# Designing a helical minibinder against a DUF6884 domain

The target was a DUF6884 domain-containing protein from Kitasatospora: MYGATVRKLYVVSCGERKNPLAETEPVPAGLIYTGPLHKALRRAVESVIDEKAGDRLLILSDYYGLLDLSDPVRDYNGIRFKDNHLQAATKDHIYTDAVKKGVDTATEVIVVASAEYLTRCRQVWPHAGTVMEGVHGTGLMMARAKEIYTDPSRIAEFLTYAPGHGHGGRKCGVQTAH

The starting design was a minibinder of 71 residues: SSEEIDAALERELRRQERLLRRYRRLARRLRRNLGSDDARYDFRSAQYIIREVRRSIRRLRAEIARRRAAQ

Predicted starting complex, target first:
């Protein structure tokens, strides 16, 4: 948003299952994704995010790129990064969205999503961390998300950065409390 | 120009105000039908989204006021 300094940017993945409300009208991005994984990821982020301190949450959509929860969206017929669909959001599209939203310069980016979404985020933010390192598949990701939203301090235990790109120094596995 | 920035801020404020009204109506519709976990999730998500829009409006109004005071 105009003029705001971003402290932490959280990025969650979208999902295939869409809210039936979107069949007849655009709906907010925060309502269109109804799958249990998306909901668990959202709940985990909502348990740690501090909007007053300048933290921000975006959804990375395979079709739309980066979305605020309030952005109006329509169903996009299952376009996904993993399918290399021609209409899927490109690196340049995602970067352009980041600039438009004022988050391209975010110094701490935390991806709460699978490896495919982490890879796309790291093309824009090479320093992006993840809470899902070594966690594969919907069930295990939901379990990790639940560990965070039932005890938010545990996000620091899971947070992993690429070698040489850690927050605050040589290696950053600890996140400041809210 | 300064005039272009002010116009852009006013346009964005009006857009956010329209979204707020629309999403409040949506939240009222959702509240009437809280019979399932999915319906309760949708309502809580709508409330969160309304808070996000309200924060945007407050920031826009503050920036507009700050620019007017600096003139």
């Amino acid at each position: 948003m105009y003029g705001a300094t971003v402290r932490k940017l959280y990025v969650v993945s979208c999902g295939e299952r869409k809210n039936p409300l979107a069949e007849t009208e655009p709906v907010p991005a925060g309502l269109i994704y109804t799958g249990p994984l998306h909901k668990a990821l959202r709940r985990a982020v909502e348990s740690v995010i501090d909007e007053k301190a300048g933290d921000r949450l975006l959804i990375l959509s395979d079709y739309y790129g980066l979305l605020d929860l309030s952005d109006p969206v329509r169903d996009y017929n299952g376009i996904r990064f993993k399918d290399n669909h021609l209409q899927a959001a490109t690196k340049d599209h995602i970067y352009t969205d980041a600039v438009k939203k004022g988050v391209d310069t975010a110094t701490e980016v935390i991806v709460v999503a699978s490896a495919e979404y982490l890879t796309r985020c790291r093309q824009v933010w090479p320093h992006a961390g993840t809470v899902m390192e070594g966690v594969h598949g919907t069930g295990l990701m939901m379990a990790r998300a639940k560990e965070i939203y039932t005890d938010p301090s545990r996000i620091a235990e899971f947070l992993t950065y690429a070698p040489g790109h850690g927050h605050g120094g040589r290696k950053c596995g600890v996140q400041t409390a809210h | 120009s300064s005039e272009e920035i002010d116009a852009a801020l006013e346009r964005e404020l009006r857009r956010q105000e329209r979204l707020l009204r629309r999403y409040r109506r949506l939240a009222r519709r959702l509240r009437r039908n809280l019979g399932s976990d999915d319906a309760r999730y949708d309502f809580r998500s709508a409330q969160y989204i309304i808070r996000e829009v309200r924060r945007s409006i407050r920031r826009l109004r503050a920036e507009i006021a700050r620019r007017r005071a600096a003139q």

The site combined two kinds of target surface. Loops supplied a largely nonpolar stretch from P26 to L31, with E25 beside it, and a segment from L69 to P72. Helices supplied L21 and the charged residues K39, R42, R43, E46 and E51. The binder approached with its first and second helices.

All structures were computed, and each effect came from comparing predicted interfaces, with nothing measured. Every variant was made from the best design so far and judged against it.

## Around target S70

V53A, in binder helix 2, was predicted to weaken binding greatly. V53 had only grazed target S70, and the alanine variant could not be placed reliably on the target. So slight a contact does not explain the loss, though valine may have supported the binder's own packing.

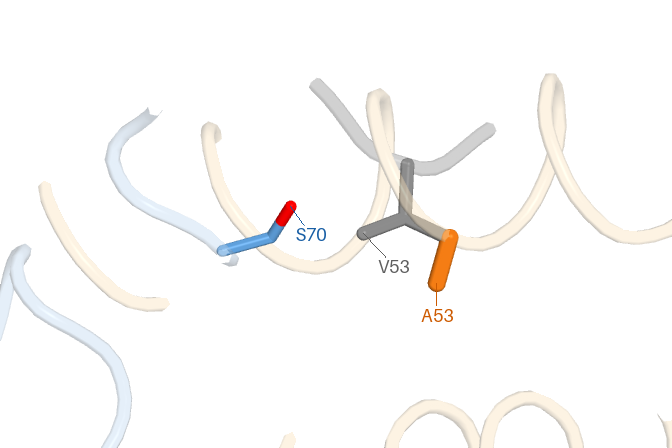
V53A near target S70, with the old side chain in gray, the new one in orange and target residues in blue. Dashes in these pictures mark polar contacts in a single prediction; the text goes by what most predictions agree on, which may be fewer bonds.

Y23L, in helix 1, was also predicted to impair binding severely. The tyrosine had rested against target P28 and S70 and hydrogen-bonded to the S70 backbone. With leucine, no dependable pose emerged. A shorter side chain with neither ring nor hydroxyl probably could not do both jobs.

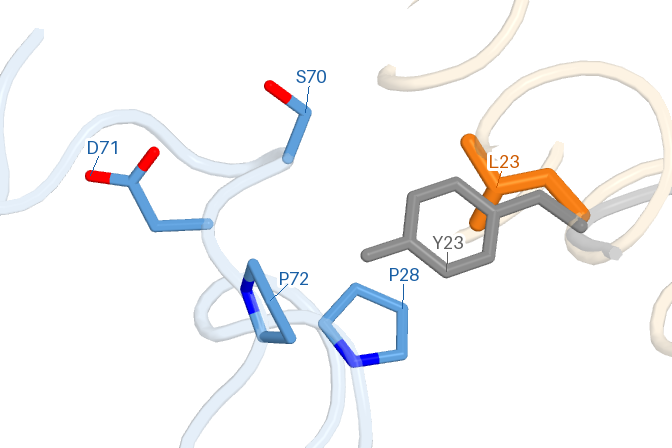
Y23L overlaid on the earlier design's pose, with target P28, S70, D71 and P72.

The next variant combined Y23H with D38N in helix 2, and predicted binding was far weaker, again with an uncertain pose. Histidine keeps a ring but lacks tyrosine's reach, while asparagine lacks the charge that had paired D38 with target K39. Either change could have been responsible.

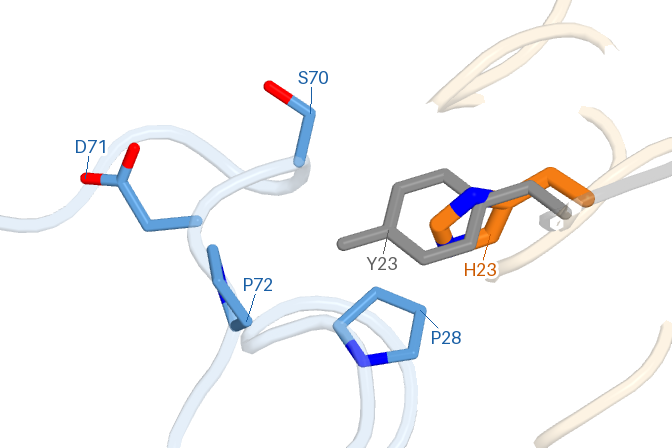
Y23H superimposed on the earlier design's pose, beside target P28, S70, D71 and P72.

## The target's loops at P26 and L69

R22L and L26I, both in helix 1, were together predicted to strengthen binding. R22 had only brushed target P26 and P72, whereas leucine packed against P26. At binder position 26, leucine's contacts with target P28 and L31 gave way to an isoleucine contact with V27.

The pose also shifted. Binder R25 gained a salt bridge to target E25, binder L30 met target L31, and binder Y41 met target R42. Binder D42 lost its contacts with target N19 and L31, and binder S45 its hydrogen bond to the target G30 backbone. A better fit along the nonpolar loop is plausible, but neither mutation could be credited alone. This variant became the best design so far.

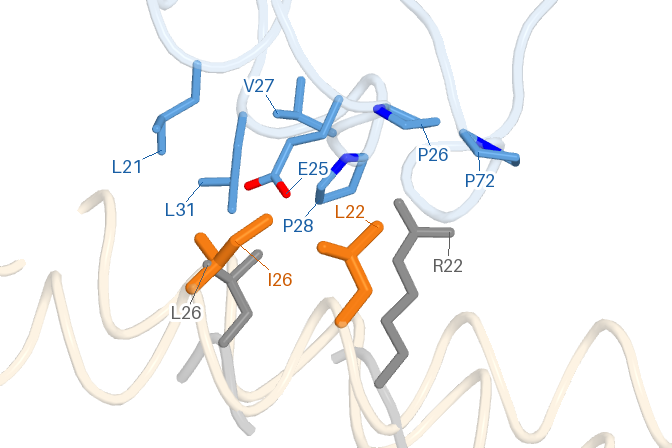
R22L and L26I with target L21, E25, P26, V27, P28, L31 and P72.

Added to that design, E52M in helix 2 was predicted to improve binding. The glutamate had no stable contact in the shifted pose, while methionine packed against target L69 and S70. Its flexible, nonpolar chain probably suited the leucine surface. Removing a negative charge may also have helped, since E52 had lain near target D68 in the starting design. E52M was carried forward.

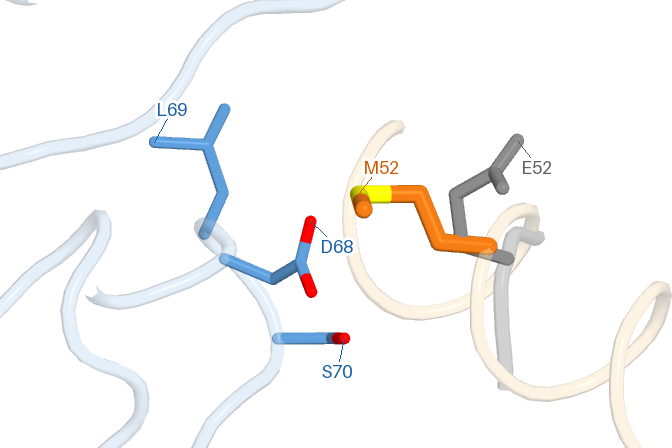
E52M beside target D68, L69 and S70.

## Helix 2 and the central patch

R54Q left predicted binding essentially unchanged. Neither arginine nor glutamine made a lasting contact with the target from this helix 2 position, so the charge seemed to matter little. R54 was retained.

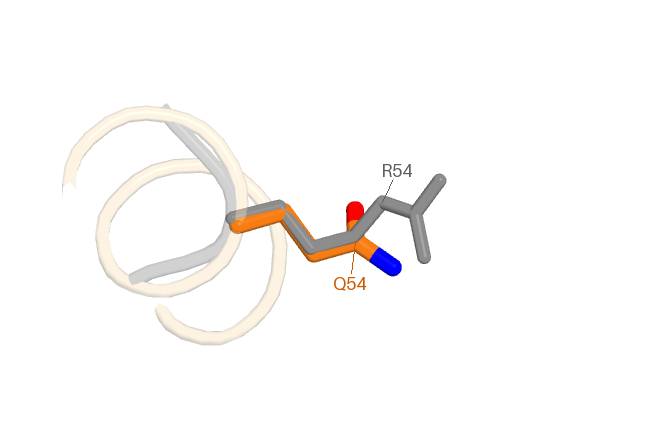
R54Q, with no target residue close enough to be drawn.

Pairing R15K in helix 1 with S45T in helix 2 made no clear difference to predicted binding. Lysine, like arginine, only skimmed target P72. Threonine kept serine's hydrogen bond to target R42 and added packing against target G30 and L31, and binder D42 also reached L31. The extra contacts brought no net benefit, and the pair was not adopted.

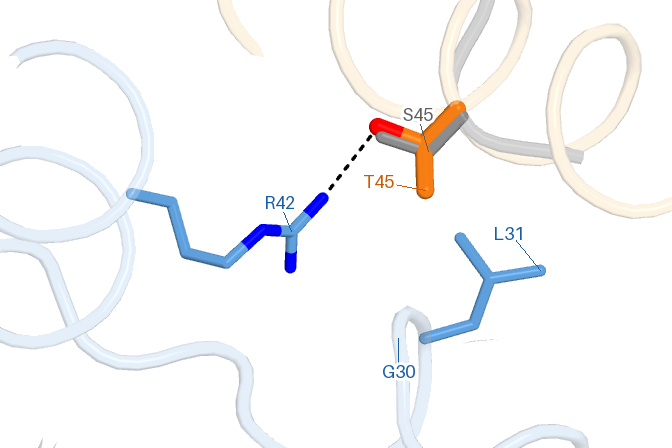
S45T with target G30, L31 and R42.

I26M and I49T together were predicted to weaken binding sharply. Methionine still touched target V27 and added E25, while binder L22 lost target P26. In helix 2, I49 had sat between the loops, against target P28, G30, L69 and S70. Threonine kept these contacts except G30. Putting a smaller, polar residue into that largely nonpolar patch was a plausible cost, though the methionine may have contributed.

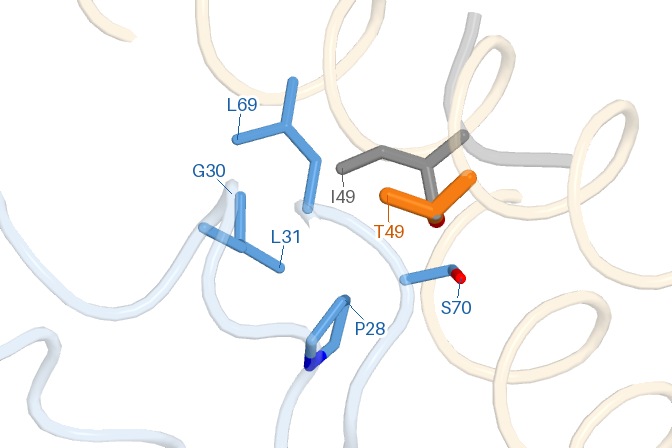
I49T among target P28, G30, L31, L69 and S70.

D42E, in helix 2, was predicted to impair binding. The aspartate had formed a salt bridge with target K39, whereas glutamate hydrogen-bonded to target N19. Binder Y41 also lost its packing on target R43 and E46, and binder S45 its hydrogen bond to target R42. With the charge conserved, the extra length apparently disturbed this polar network. D42 stayed.

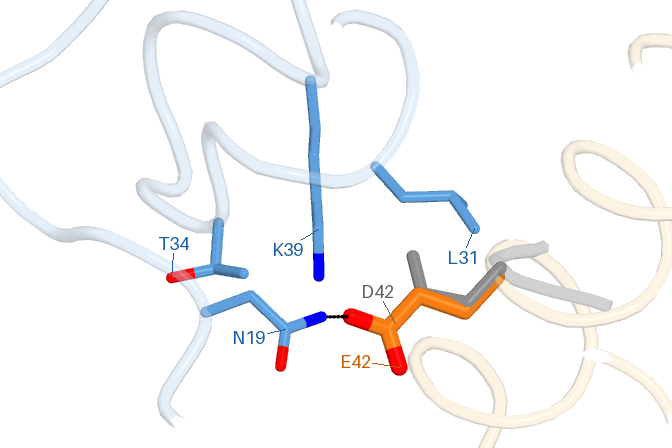
D42E with target N19, L31, T34 and K39.

## The target's P28 and S70

Y23L was tried again, now alongside R22L, L26I and E52M, and was predicted to weaken binding greatly. Leucine still packed on target P28 but lost both the packing and the backbone hydrogen bond at S70. Its neighbors rearranged: binder L19 moved from target P72 to P28, I26 moved from target V27 to L31, L22 left target P26, and A46 reached target L31. These new contacts did not compensate, suggesting that tyrosine held helix 1 in register by spanning both loops.

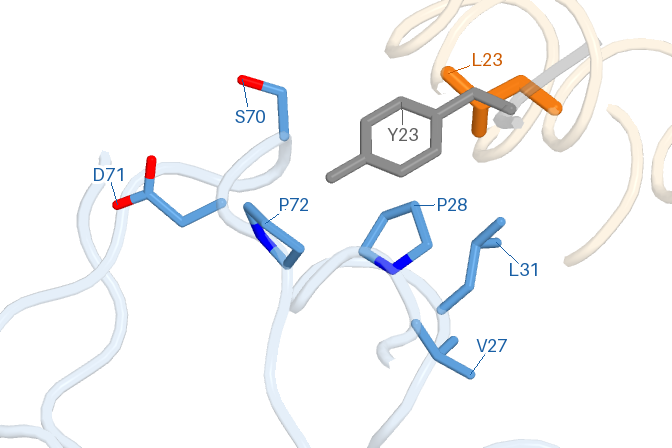
Y23L laid onto the earlier design's pose, with target V27, P28, L31, S70, D71 and P72.

## The charged helices and the rim

For S56T, in helix 2, predicted binding stayed about the same. Neither side chain engaged the target consistently, so the added methyl group had little to act on. Serine was kept.

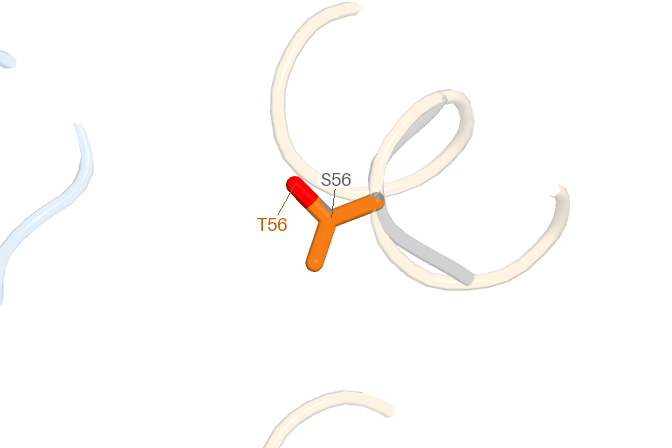
S56T, with no target residue near enough to show.

A variant carrying Y41H and M52A, both in helix 2, was predicted to weaken binding. Y41 had packed against target K39, R43 and E46 and hydrogen-bonded to E46, and histidine preserved only the hydrogen bond. Alanine gave up methionine's contacts with target L69 and S70. Both mutations removed packing surface, so their shares of the loss could not be separated.

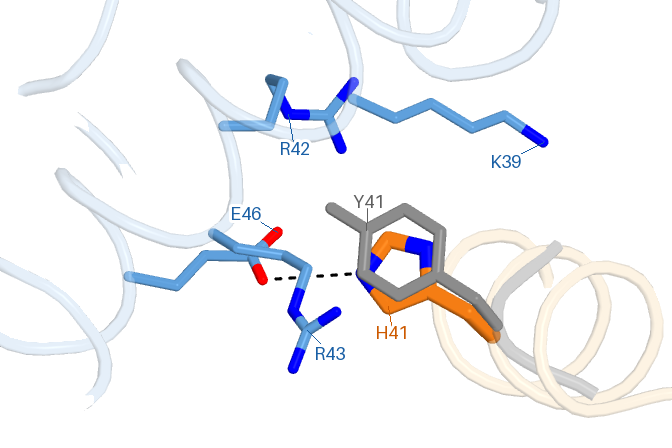
Y41H facing target K39, R42, R43 and E46.

In helix 1, L19A with R29K was predicted to impair binding. L19 had covered target P72, which alanine no longer reached. R29 had lain against target L21, while lysine instead formed a salt bridge with target E25. The new charge pair may have been worth less than the lost packing, though neither mutation was tested alone.

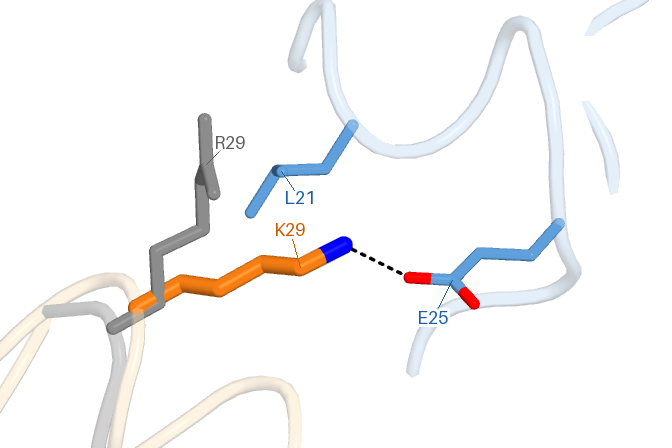
R29K with target L21 and E25.

Y48R, in helix 2, was predicted to have little effect on binding. Tyrosine had packed against target E51 and L69 and hydrogen-bonded to E51. Arginine replaced these contacts with salt bridges to target E46 and E51. Charge pairing seemed an even trade at this acidic edge, and Y48 remained.

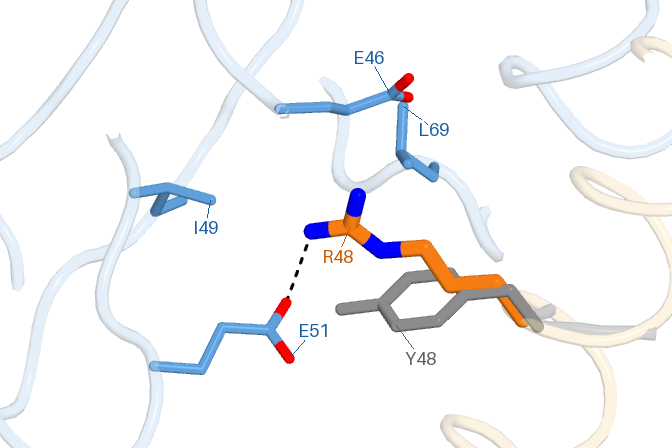
Y48R with target E46, I49, E51 and L69.

L22A, in helix 1, also left predicted binding about level and was not kept. Alanine lost the contact with target P26, binder R25 lost its salt bridge to target E25, and binder I26 no longer touched target V27. These contacts appeared dispensable, so the earlier gain from R22L and L26I probably did not depend on leucine covering P26.

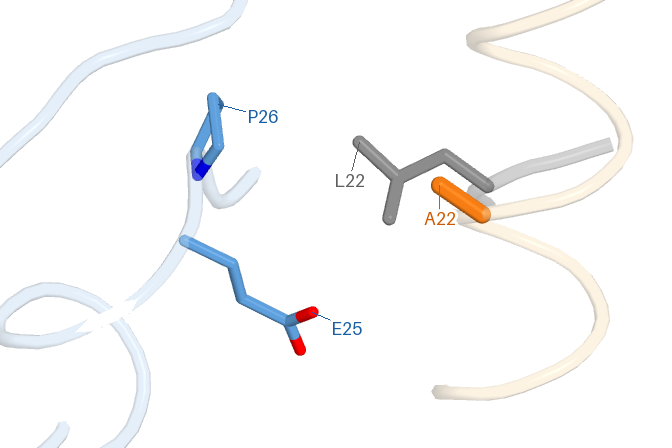
L22A beside target E25 and P26.

## What the target wants from a binder

The best design overall carried R22L, L26I and E52M. It had a confidently modelled interface and was predicted to bind far more strongly than the starting design.

Its sequence was: SSEEIDAALERELRRQERLLRLYRRIARRLRRNLGSDDARYDFRSAQYIIRMVRRSIRRLRAEIARRRAAQ

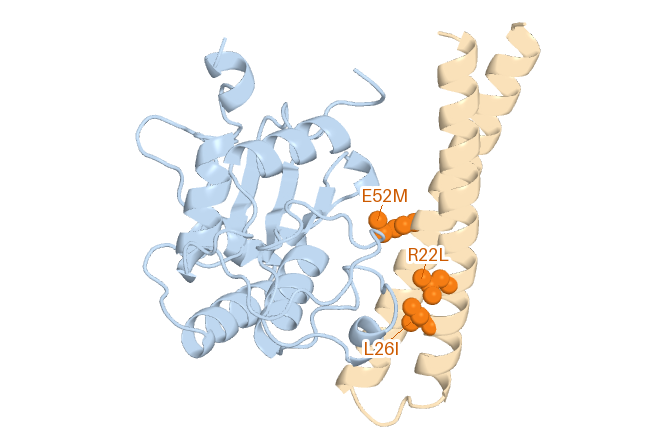
The final complex, with the target in pale blue, the binder in pale orange and side chains that differ from the start as orange spheres.

The predictions favored a binder that spanned the target's P28 and S70 loops. The clearest requirement was tyrosine at binder position 23, packing on both and hydrogen-bonding to the S70 backbone. Methionine at 52 suited target L69, and valine at 53 mattered despite its slight contact. Paired mutations pointed, less certainly, to isoleucine at 26 and 49, leucine at 19 and arginine at 29.

Toward the target's charged helices, the predictions favored a short acid at binder position 42 to meet K39, with D38 beside it. They tentatively supported a broad aromatic ring at 41, and accepted serine or threonine at 45 and tyrosine or arginine at 48. Binder positions 15, 22, 54 and 56 tolerated the changes tried.

The predictions argued against replacing binder Y23 with leucine, trimming V53, lengthening D42 or returning to an acid at 52, and more cautiously against a small polar residue at 49.